The binder covers a surface of hydrophobin, from the Hyaloscypha hepaticicola/Rhizoscyphus ericae species complex, where strands and an adjoining loop present a mix of nonpolar and polar side chains. It is a helical minibinder of 84 residues. Each effect described here derives from how a structure prediction model rates the interface, so structures and outcomes alike are computed rather than measured.

Target sequence: MRFSTTSLMPLLPLLTTTTTAFSCNSTFPLTVCCGAYIPYETGSATDLAIFCGPAPLNSTIDMATNITSTEAYCPAAASVTDQRYPGCCQRYESREEMAFNCLPQ

Starting binder sequence: NNAKPVDDPELLRQIVKDLKEAHAIYVELLEGGGYSLQEKKEMAREVLRRVTKILEKYREHFPQRVIDTLEETMAVAQAIIDAN

This is the structural model for those sequences.
Amino acid sequence: MRFSTTSLMPLLPLLTTTTTAFSCNSTFPLTVCCGAYIPYETGSATDLAIFCGPAPLNSTIDMATNITSTEAYCPAAASVTDQRYPGCCQRYESREEMAFNCLPQ
Amino acid sequence: NNAKPVDDPELLRQIVKDLKEAHAIYVELLEGGGYSLQEKKEMAREVLRRVTKILEKYREHFPQRVIDTLEETMAVAQAIIDAN
């Protein structure tokens, strides 16, 4: 039944899964969106990340100062298992969709 | 998230290696061209074998989201194996 799926389009999940903009510092400069973060060593500040892609960027201009600000975000996914989460990493291997030395944001 | 941290660099290398190898086959299965249905089923069986073993060996180190994603991968592979 095609009509039931379109009438229940999940605006509510989009509203409840709003993404937060983030930025990375120079120590962990790569902005990524990853499916999961695997902790490495108790007390380690850095994780292995998997199912990663580069984070989309959004730029805005402060009209009072004319300064451009650029921030990353991870788009909301249609399902929870497809959702990718923000991270700041030292190395990203795009072919393998893996990132290394990551701080989840 | 109750995953046991990976405390051993060699274990981390094994996890990375096993994940990369399974991922390469899975991407080729989903995005590659020129495969017959039987060839796709063989690739899907290999993905299923590798991901099952990854979960058997490393489950305690994986946050639930990693486990869920790997189980979804297994379900996709199984659906291809079962296709006509």

Initially, the binder's N-terminal loop runs along target Pro39 to Thr42, and Leu12 of its first helix rests on target Tyr40 and Leu48. Binder Pro63, Arg65 and Val66 cover target Ala36, Ile38, Pro39 and Tyr85. Each step makes one or more replacements in the reference, the best binder so far, and is compared with it.

In step 1, D8T is predicted to diminish binding. Asp8, in the binder's N-terminal loop, only grazes target Tyr40, and the threonine variant cannot be placed with confidence. So marginal a contact does not explain the result. The starting binder remains the reference.

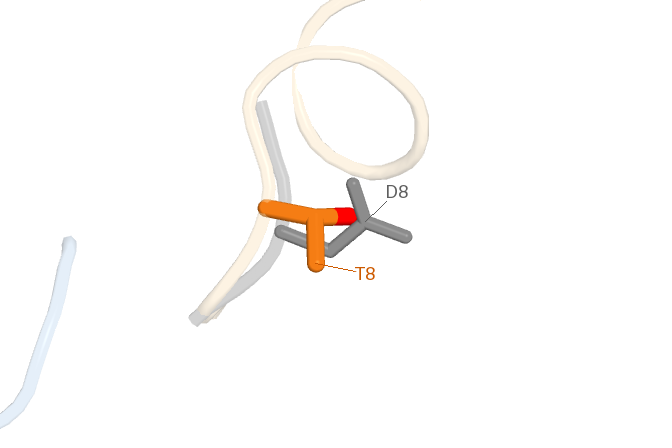
D8T, overlaid on the reference pose with no target residue near enough to draw; close-ups show old side chains in gray, new ones in orange and target residues in blue. Throughout, dashed lines are the polar contacts of just the one model drawn; the description keeps to bonds found in a majority of the models.

Step 2 introduces P5G, and predicted affinity decreases. Binder Pro5 lies against target Pro39, Glu41 and Thr42, whereas the glycine variant has no reliable pose. Glycine removes the ring and frees the backbone, which probably loosens the loop. Proline stays.

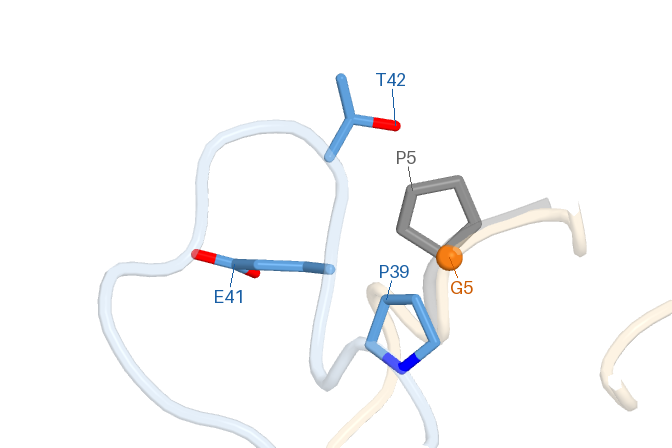
P5G beside target Pro39, Glu41 and Thr42.

T69N, in step 3, is computed to be favorable. In the binder's third helix, Thr69 just reaches target Thr81, while asparagine also brushes Gly35, Val80 and Tyr85. Elsewhere, binder Leu19 gains packing against target Ile50, and binder Lys20 forms a salt bridge with target Glu96. The benefit may come from better seating of the first helix, since the asparagine's own contacts are light. This variant becomes the reference.

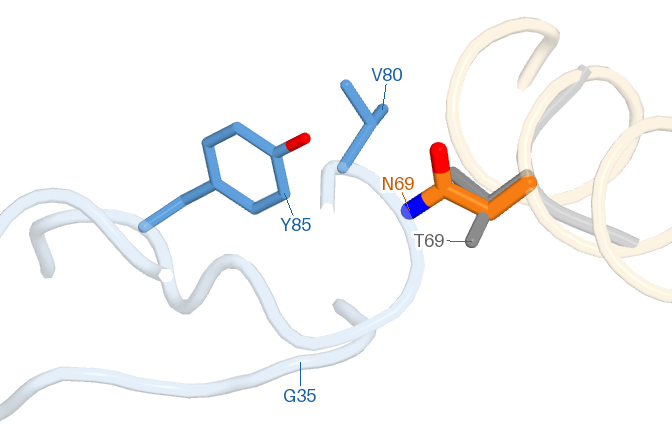
T69N with target Gly35, Val80 and Tyr85, the old binder overlaid on the new pose.

The step 4 replacement, V16L, is expected to reduce affinity. Val16 of the binder's first helix sits against target Ile50 and Met98, and with leucine the arrangement of the complex is uncertain. Both side chains are hydrophobic, suggesting that the extra length or different branching fits poorly. Valine is retained.

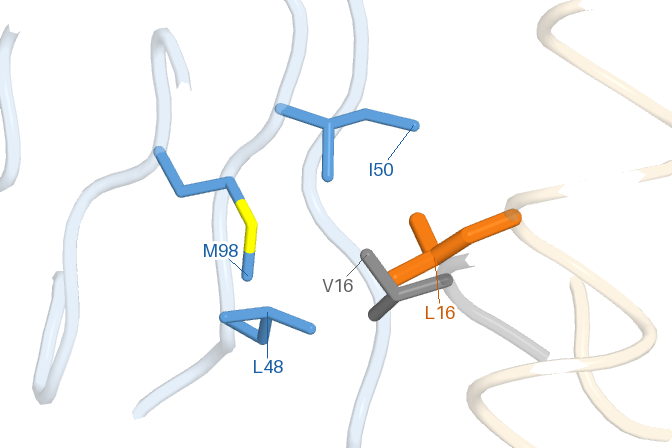
V16L among target Leu48, Ile50 and Met98.

With R65F in step 5, predicted affinity decreases. Arg65, in the binder's third helix, lies against target Tyr85. Phenylalanine could in principle stack on that ring, but no dependable pose emerges. Arginine's flexible chain and positive charge may suit the aromatic surface better, and it is kept.

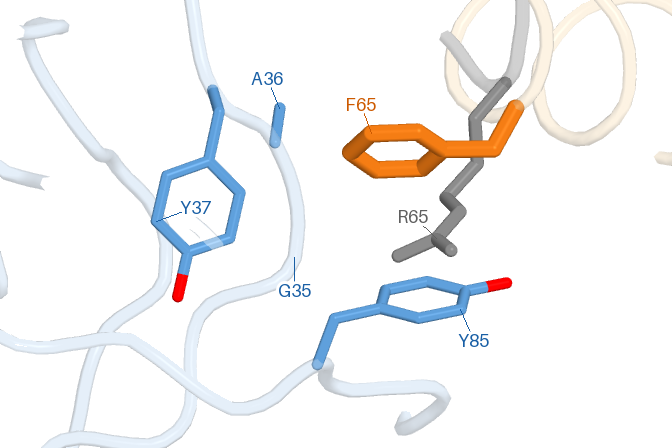
R65F near target Gly35, Ala36, Tyr37 and Tyr85.

Step 6 makes L19N, which is predicted to diminish binding sharply. From the first helix, binder Leu19 contacts target Ile50 and Phe51, while the asparagine variant is not confidently docked. A polar amide is probably costly to bury against these nonpolar residues. The reference is unchanged.

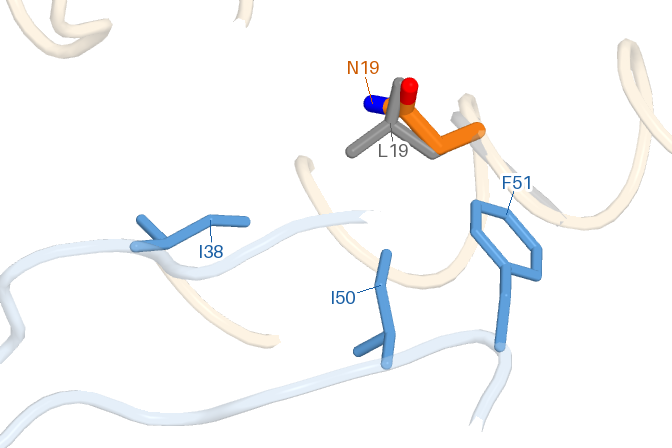
L19N, overlaid on the reference pose, with target Ile38, Ile50 and Phe51.

In step 7, L12W is computed to be strongly unfavorable. Binder Leu12 nestles against target Tyr40 and Leu48, and the tryptophan variant yields no trustworthy pose. The indole is likely too bulky for this site, so leucine stays.

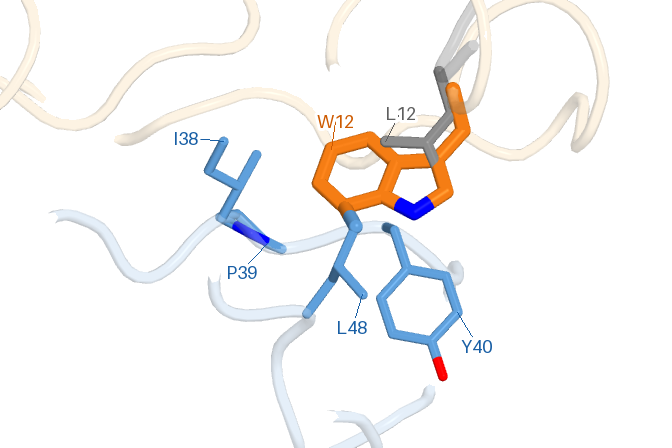
L12W with target Ile38, Pro39, Tyr40 and Leu48.

R65A, in step 8, is expected to reduce affinity. Alanine gives up the packing on target Tyr85 and makes no persistent contact of its own. Binder Lys20 gains contact with target Phe51, and binder Asn69 hydrogen-bonds to the backbone of target Val80, but these apparently do not compensate. Arginine is retained.

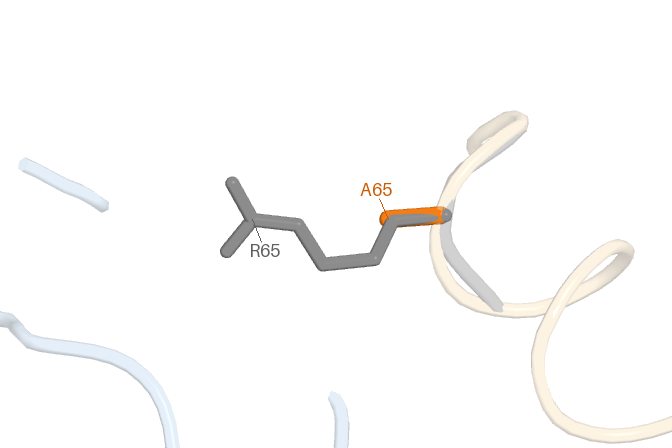
R65A, with the old binder overlaid on the new pose and no target residue near enough to draw.

Step 9 combines P5V and N69T, and predicted affinity decreases greatly. In the reference, binder Pro5 contacts target Glu41 and Thr42, and binder Asn69 lightly touches the region around target Val80. The variant's placement is unreliable. It both removes the loop's proline and reverses the gain of step 3, so either replacement could contribute. Neither is kept.

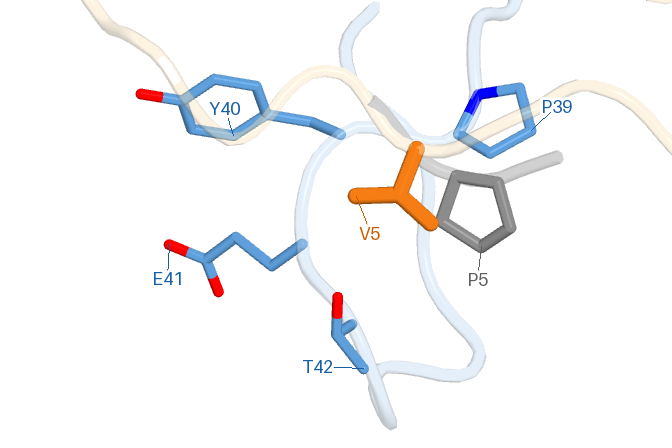
P5V alongside target Pro39, Tyr40, Glu41 and Thr42.

Together, P5G and T73S in step 10 are computed to be unfavorable. Binder Pro5 rests on target Glu41 and Thr42, and Thr73 of the third helix skims target Thr81; the variant has no well-defined pose. P5G alone was unfavorable in step 2 and may suffice to explain this, leaving the serine's effect unknown. Both are discarded.

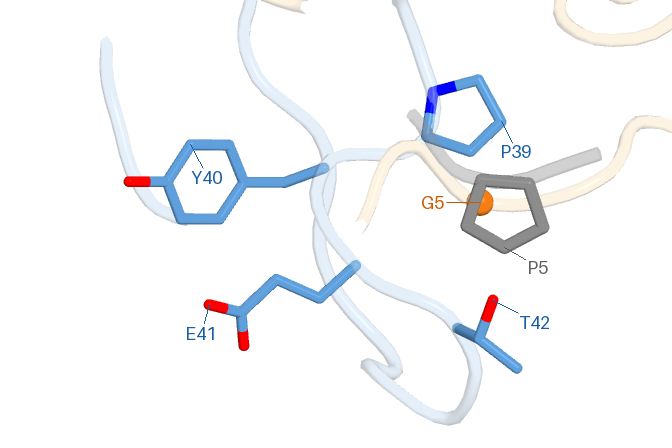
P5G next to target Pro39, Tyr40, Glu41 and Thr42.

In step 11, H23R is predicted to boost binding. Both side chains at this first-helix position lie against target Phe51, although arginine also brings its positive charge near target Arg84. Binder Lys20 trades contact with target Met98 for Phe51, and binder Phe62 gains target Ile38. The added packing may outweigh the repulsion, though the contacts give no clear explanation. H23R is carried forward.

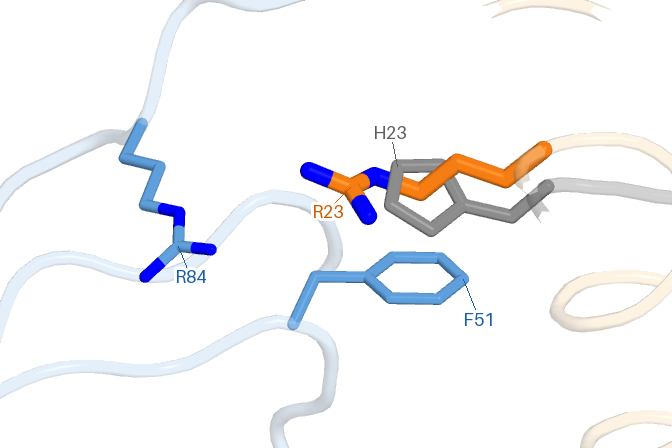
H23R with target Phe51 and Arg84.

R65E, in step 12, is expected to reduce affinity considerably. Glutamate loses the contact with target Tyr85 and finds no stable partner. Binder Arg23 gains a salt bridge to target Asp82, but binder Tyr26 and Glu72 lose their contacts with target Thr81, and binder Phe62 leaves target Ile38. With aromatic, small and acidic substitutes all unfavorable, position 65 seems to benefit from length combined with positive charge. Arginine stays.

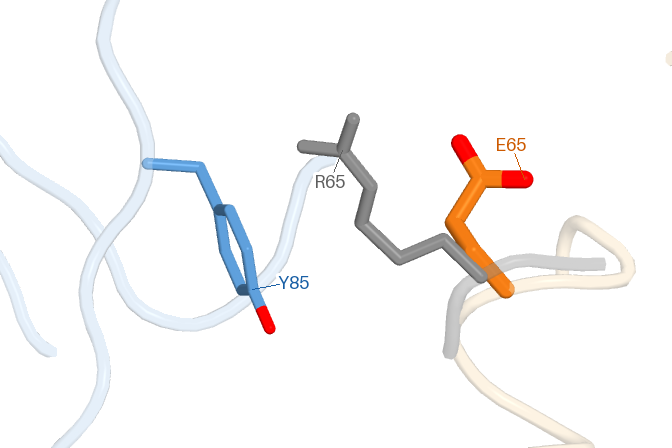
R65E beside target Tyr85.

Step 13 pairs P5K with P9M and is predicted to diminish binding markedly. Binder Pro5 contacts target Glu41 and Thr42, while Pro9 in the first helix only grazes target Tyr40. No convincing pose is found for the variant. Losing both prolines may relax the backbone leading into the helix, but their effects cannot be separated. The reference stands.

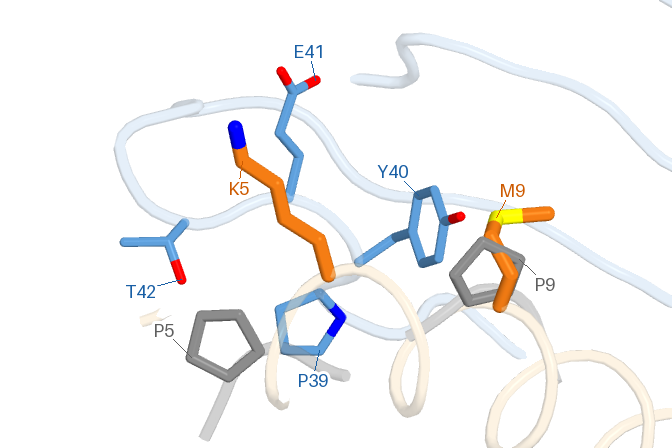
P5K and P9M, overlaid on the reference pose, with target Pro39, Tyr40, Glu41 and Thr42.

With A3M in step 14, predicted affinity decreases steeply. Ala3, near the binder's N terminus, rests on target Pro39, and the methionine variant cannot be positioned reliably. A methyl group may be all that fits comfortably there. Alanine is kept.

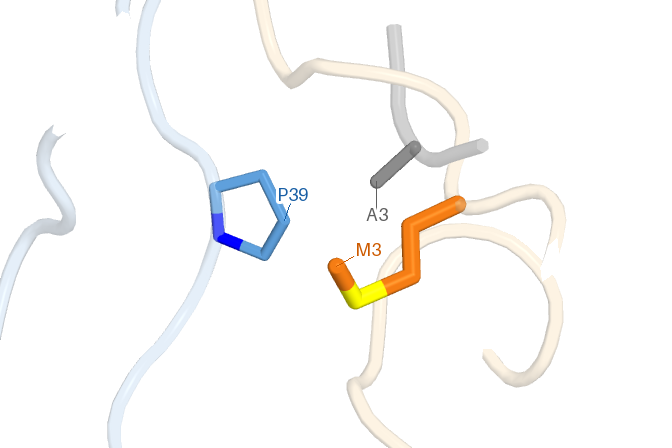
A3M next to target Pro39.

Y26L, in step 15, is expected to enhance affinity. Tyr26 of the binder's first helix packs against and hydrogen-bonds to target Thr81, which leucine scarcely reaches. Binder Pro5, Val16 and Lys20 gain packing on target Tyr40, Ile50 and Met98, respectively. Binder Val6 loses a backbone hydrogen bond to target Tyr40, and binder Phe62 loses target Ile38. The smaller side chain may let the helix settle onto the nonpolar patch, at the price of a hydrogen bond. This variant is the new reference.

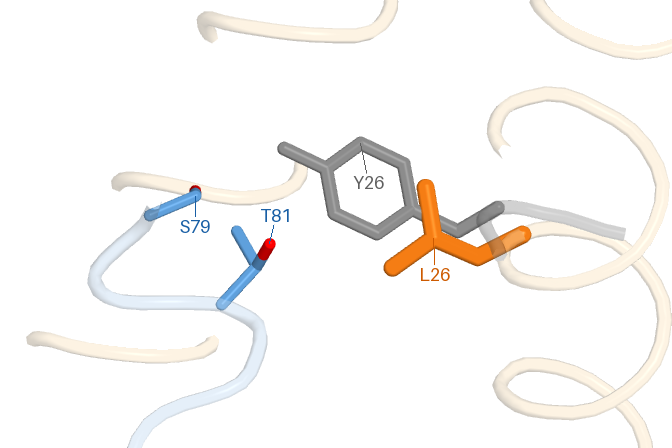
Y26L near target Ser79 and Thr81.

In step 16, D7H is computed to be highly unfavorable. Binder Asp7 packs against target Glu41 and Thr42, hydrogen-bonds to the backbone and side chain of Thr42, and pairs its own backbone with that of target Tyr40. The histidine variant's pose is uncertain. An imidazole probably cannot reproduce the compact carboxylate's bonding geometry, and aspartate is retained.

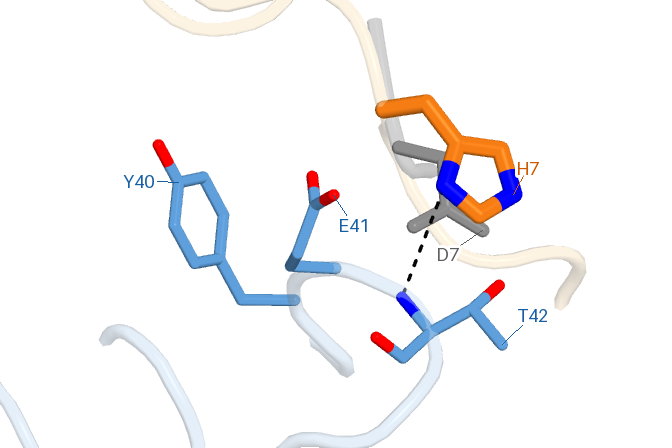
D7H with target Tyr40, Glu41 and Thr42.

Step 17 brings L19M and E42A, and predicted affinity increases. Binder Met19 preserves leucine's packing on target Ile50 and Phe51, while position 42, in the binder's second helix, has no lasting target contact before or after. Binder Val6 gains a backbone hydrogen bond to target Glu41, as binder Pro5 loses contact with Glu41 and binder Asp7 loses its backbone bond to target Tyr40. Methionine keeps the nonpolar character that asparagine lacked, but neither replacement can be credited alone. Both enter the reference.

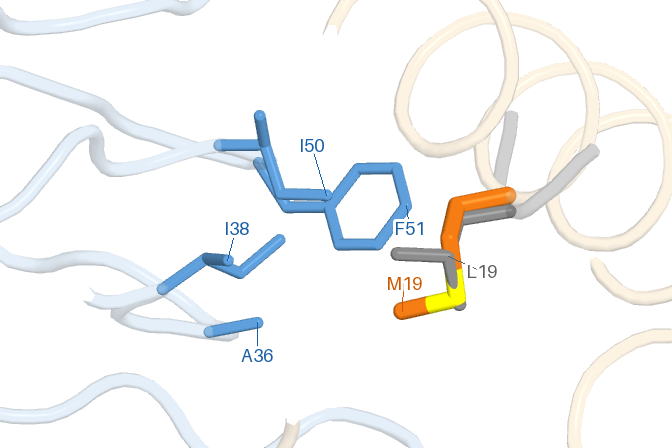
L19M among target Ala36, Ile38, Ile50 and Phe51.

K20A, in step 18, is predicted to diminish binding substantially. Lys20 of the binder's first helix forms a salt bridge with target Glu96, hydrogen-bonds to its backbone and lies against target Met98. Alanine contacts only target Phe51. Binder Asp7 regains its backbone bond to target Tyr40, but binder Val6 loses its bond to target Glu41, and binder Asn69 leaves target Val80. Lysine appears to anchor the helix through both charge and reach, and it stays.

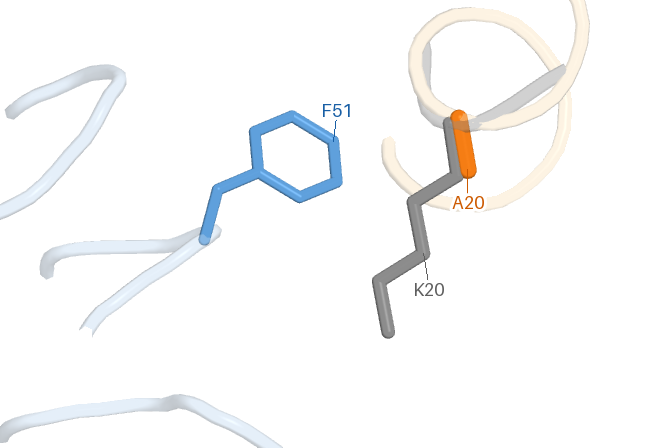
K20A with target Phe51, the old binder overlaid on the new pose.

In step 19, P5R is computed to be unfavorable. Binder Pro5 rests on target Pro39 and Thr42. Arginine contacts target Pro39 and Ala45, hydrogen-bonds to the backbones of Tyr40, Ser44 and Thr46, and forms a salt bridge with Asp47, while binder Asn69 loses target Val80. The richer contacts do not explain the decline. Since every variant lacking Pro5 fares worse, its backbone constraint may matter more than added bonds. Proline is kept.

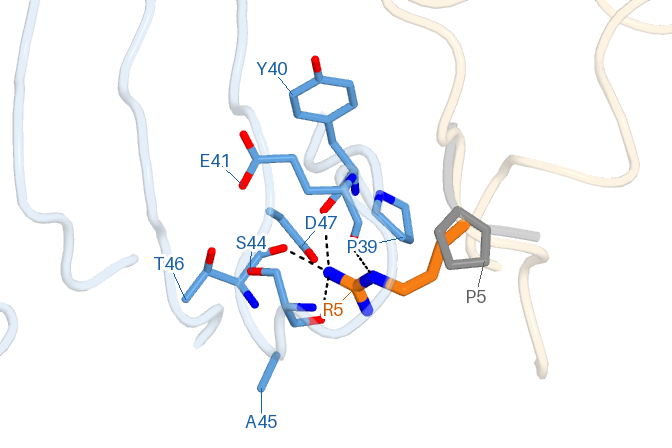
P5R with target Pro39, Tyr40, Glu41, Ser44, Ala45, Thr46 and Asp47.

The best design overall is that of step 17, carrying L19M, H23R, Y26L, E42A and T69N. Its interface is confidently modelled, and its predicted affinity is far higher than that of the starting binder.

Final binder sequence: NNAKPVDDPELLRQIVKDMKEARAILVELLEGGGYSLQEKKAMAREVLRRVTKILEKYREHFPQRVIDNLEETMAVAQAIIDAN

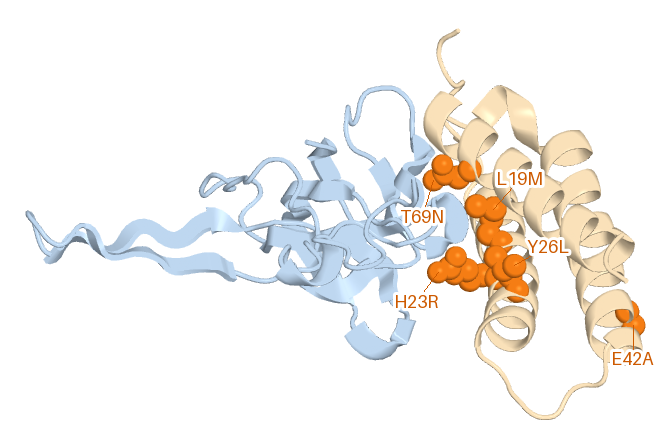
The whole final complex, with the target in pale blue, the binder in pale orange and side chains that differ from the start as orange spheres.

Along target Pro39 to Thr42, the predictions favor a binder loop with a small Ala3, a rigid Pro5, backbone hydrogen bonds from Val6 and a hydrogen-bonding Asp7. Asp8 is also preferred to threonine. Over target Tyr40, Leu48, Ile50, Phe51 and Met98, they favor modestly sized nonpolar side chains: binder Leu12, Val16, and methionine or leucine at 19.

Around that patch, the predictions favor long, positive binder side chains. Lys20 pairs with target Glu96, Arg23 lies on target Phe51 and in the final model pairs with Asp82, and Arg65 covers target Tyr85. Near target Val80 and Thr81, asparagine is preferred to threonine at binder position 69, and leucine to tyrosine at 26. The predictions argue against extra bulk at binder positions 3, 12 and 16, a polar amide at 19, shortening Lys20, and replacing Pro5, Asp7 or Arg65, even where a substitute makes more contacts.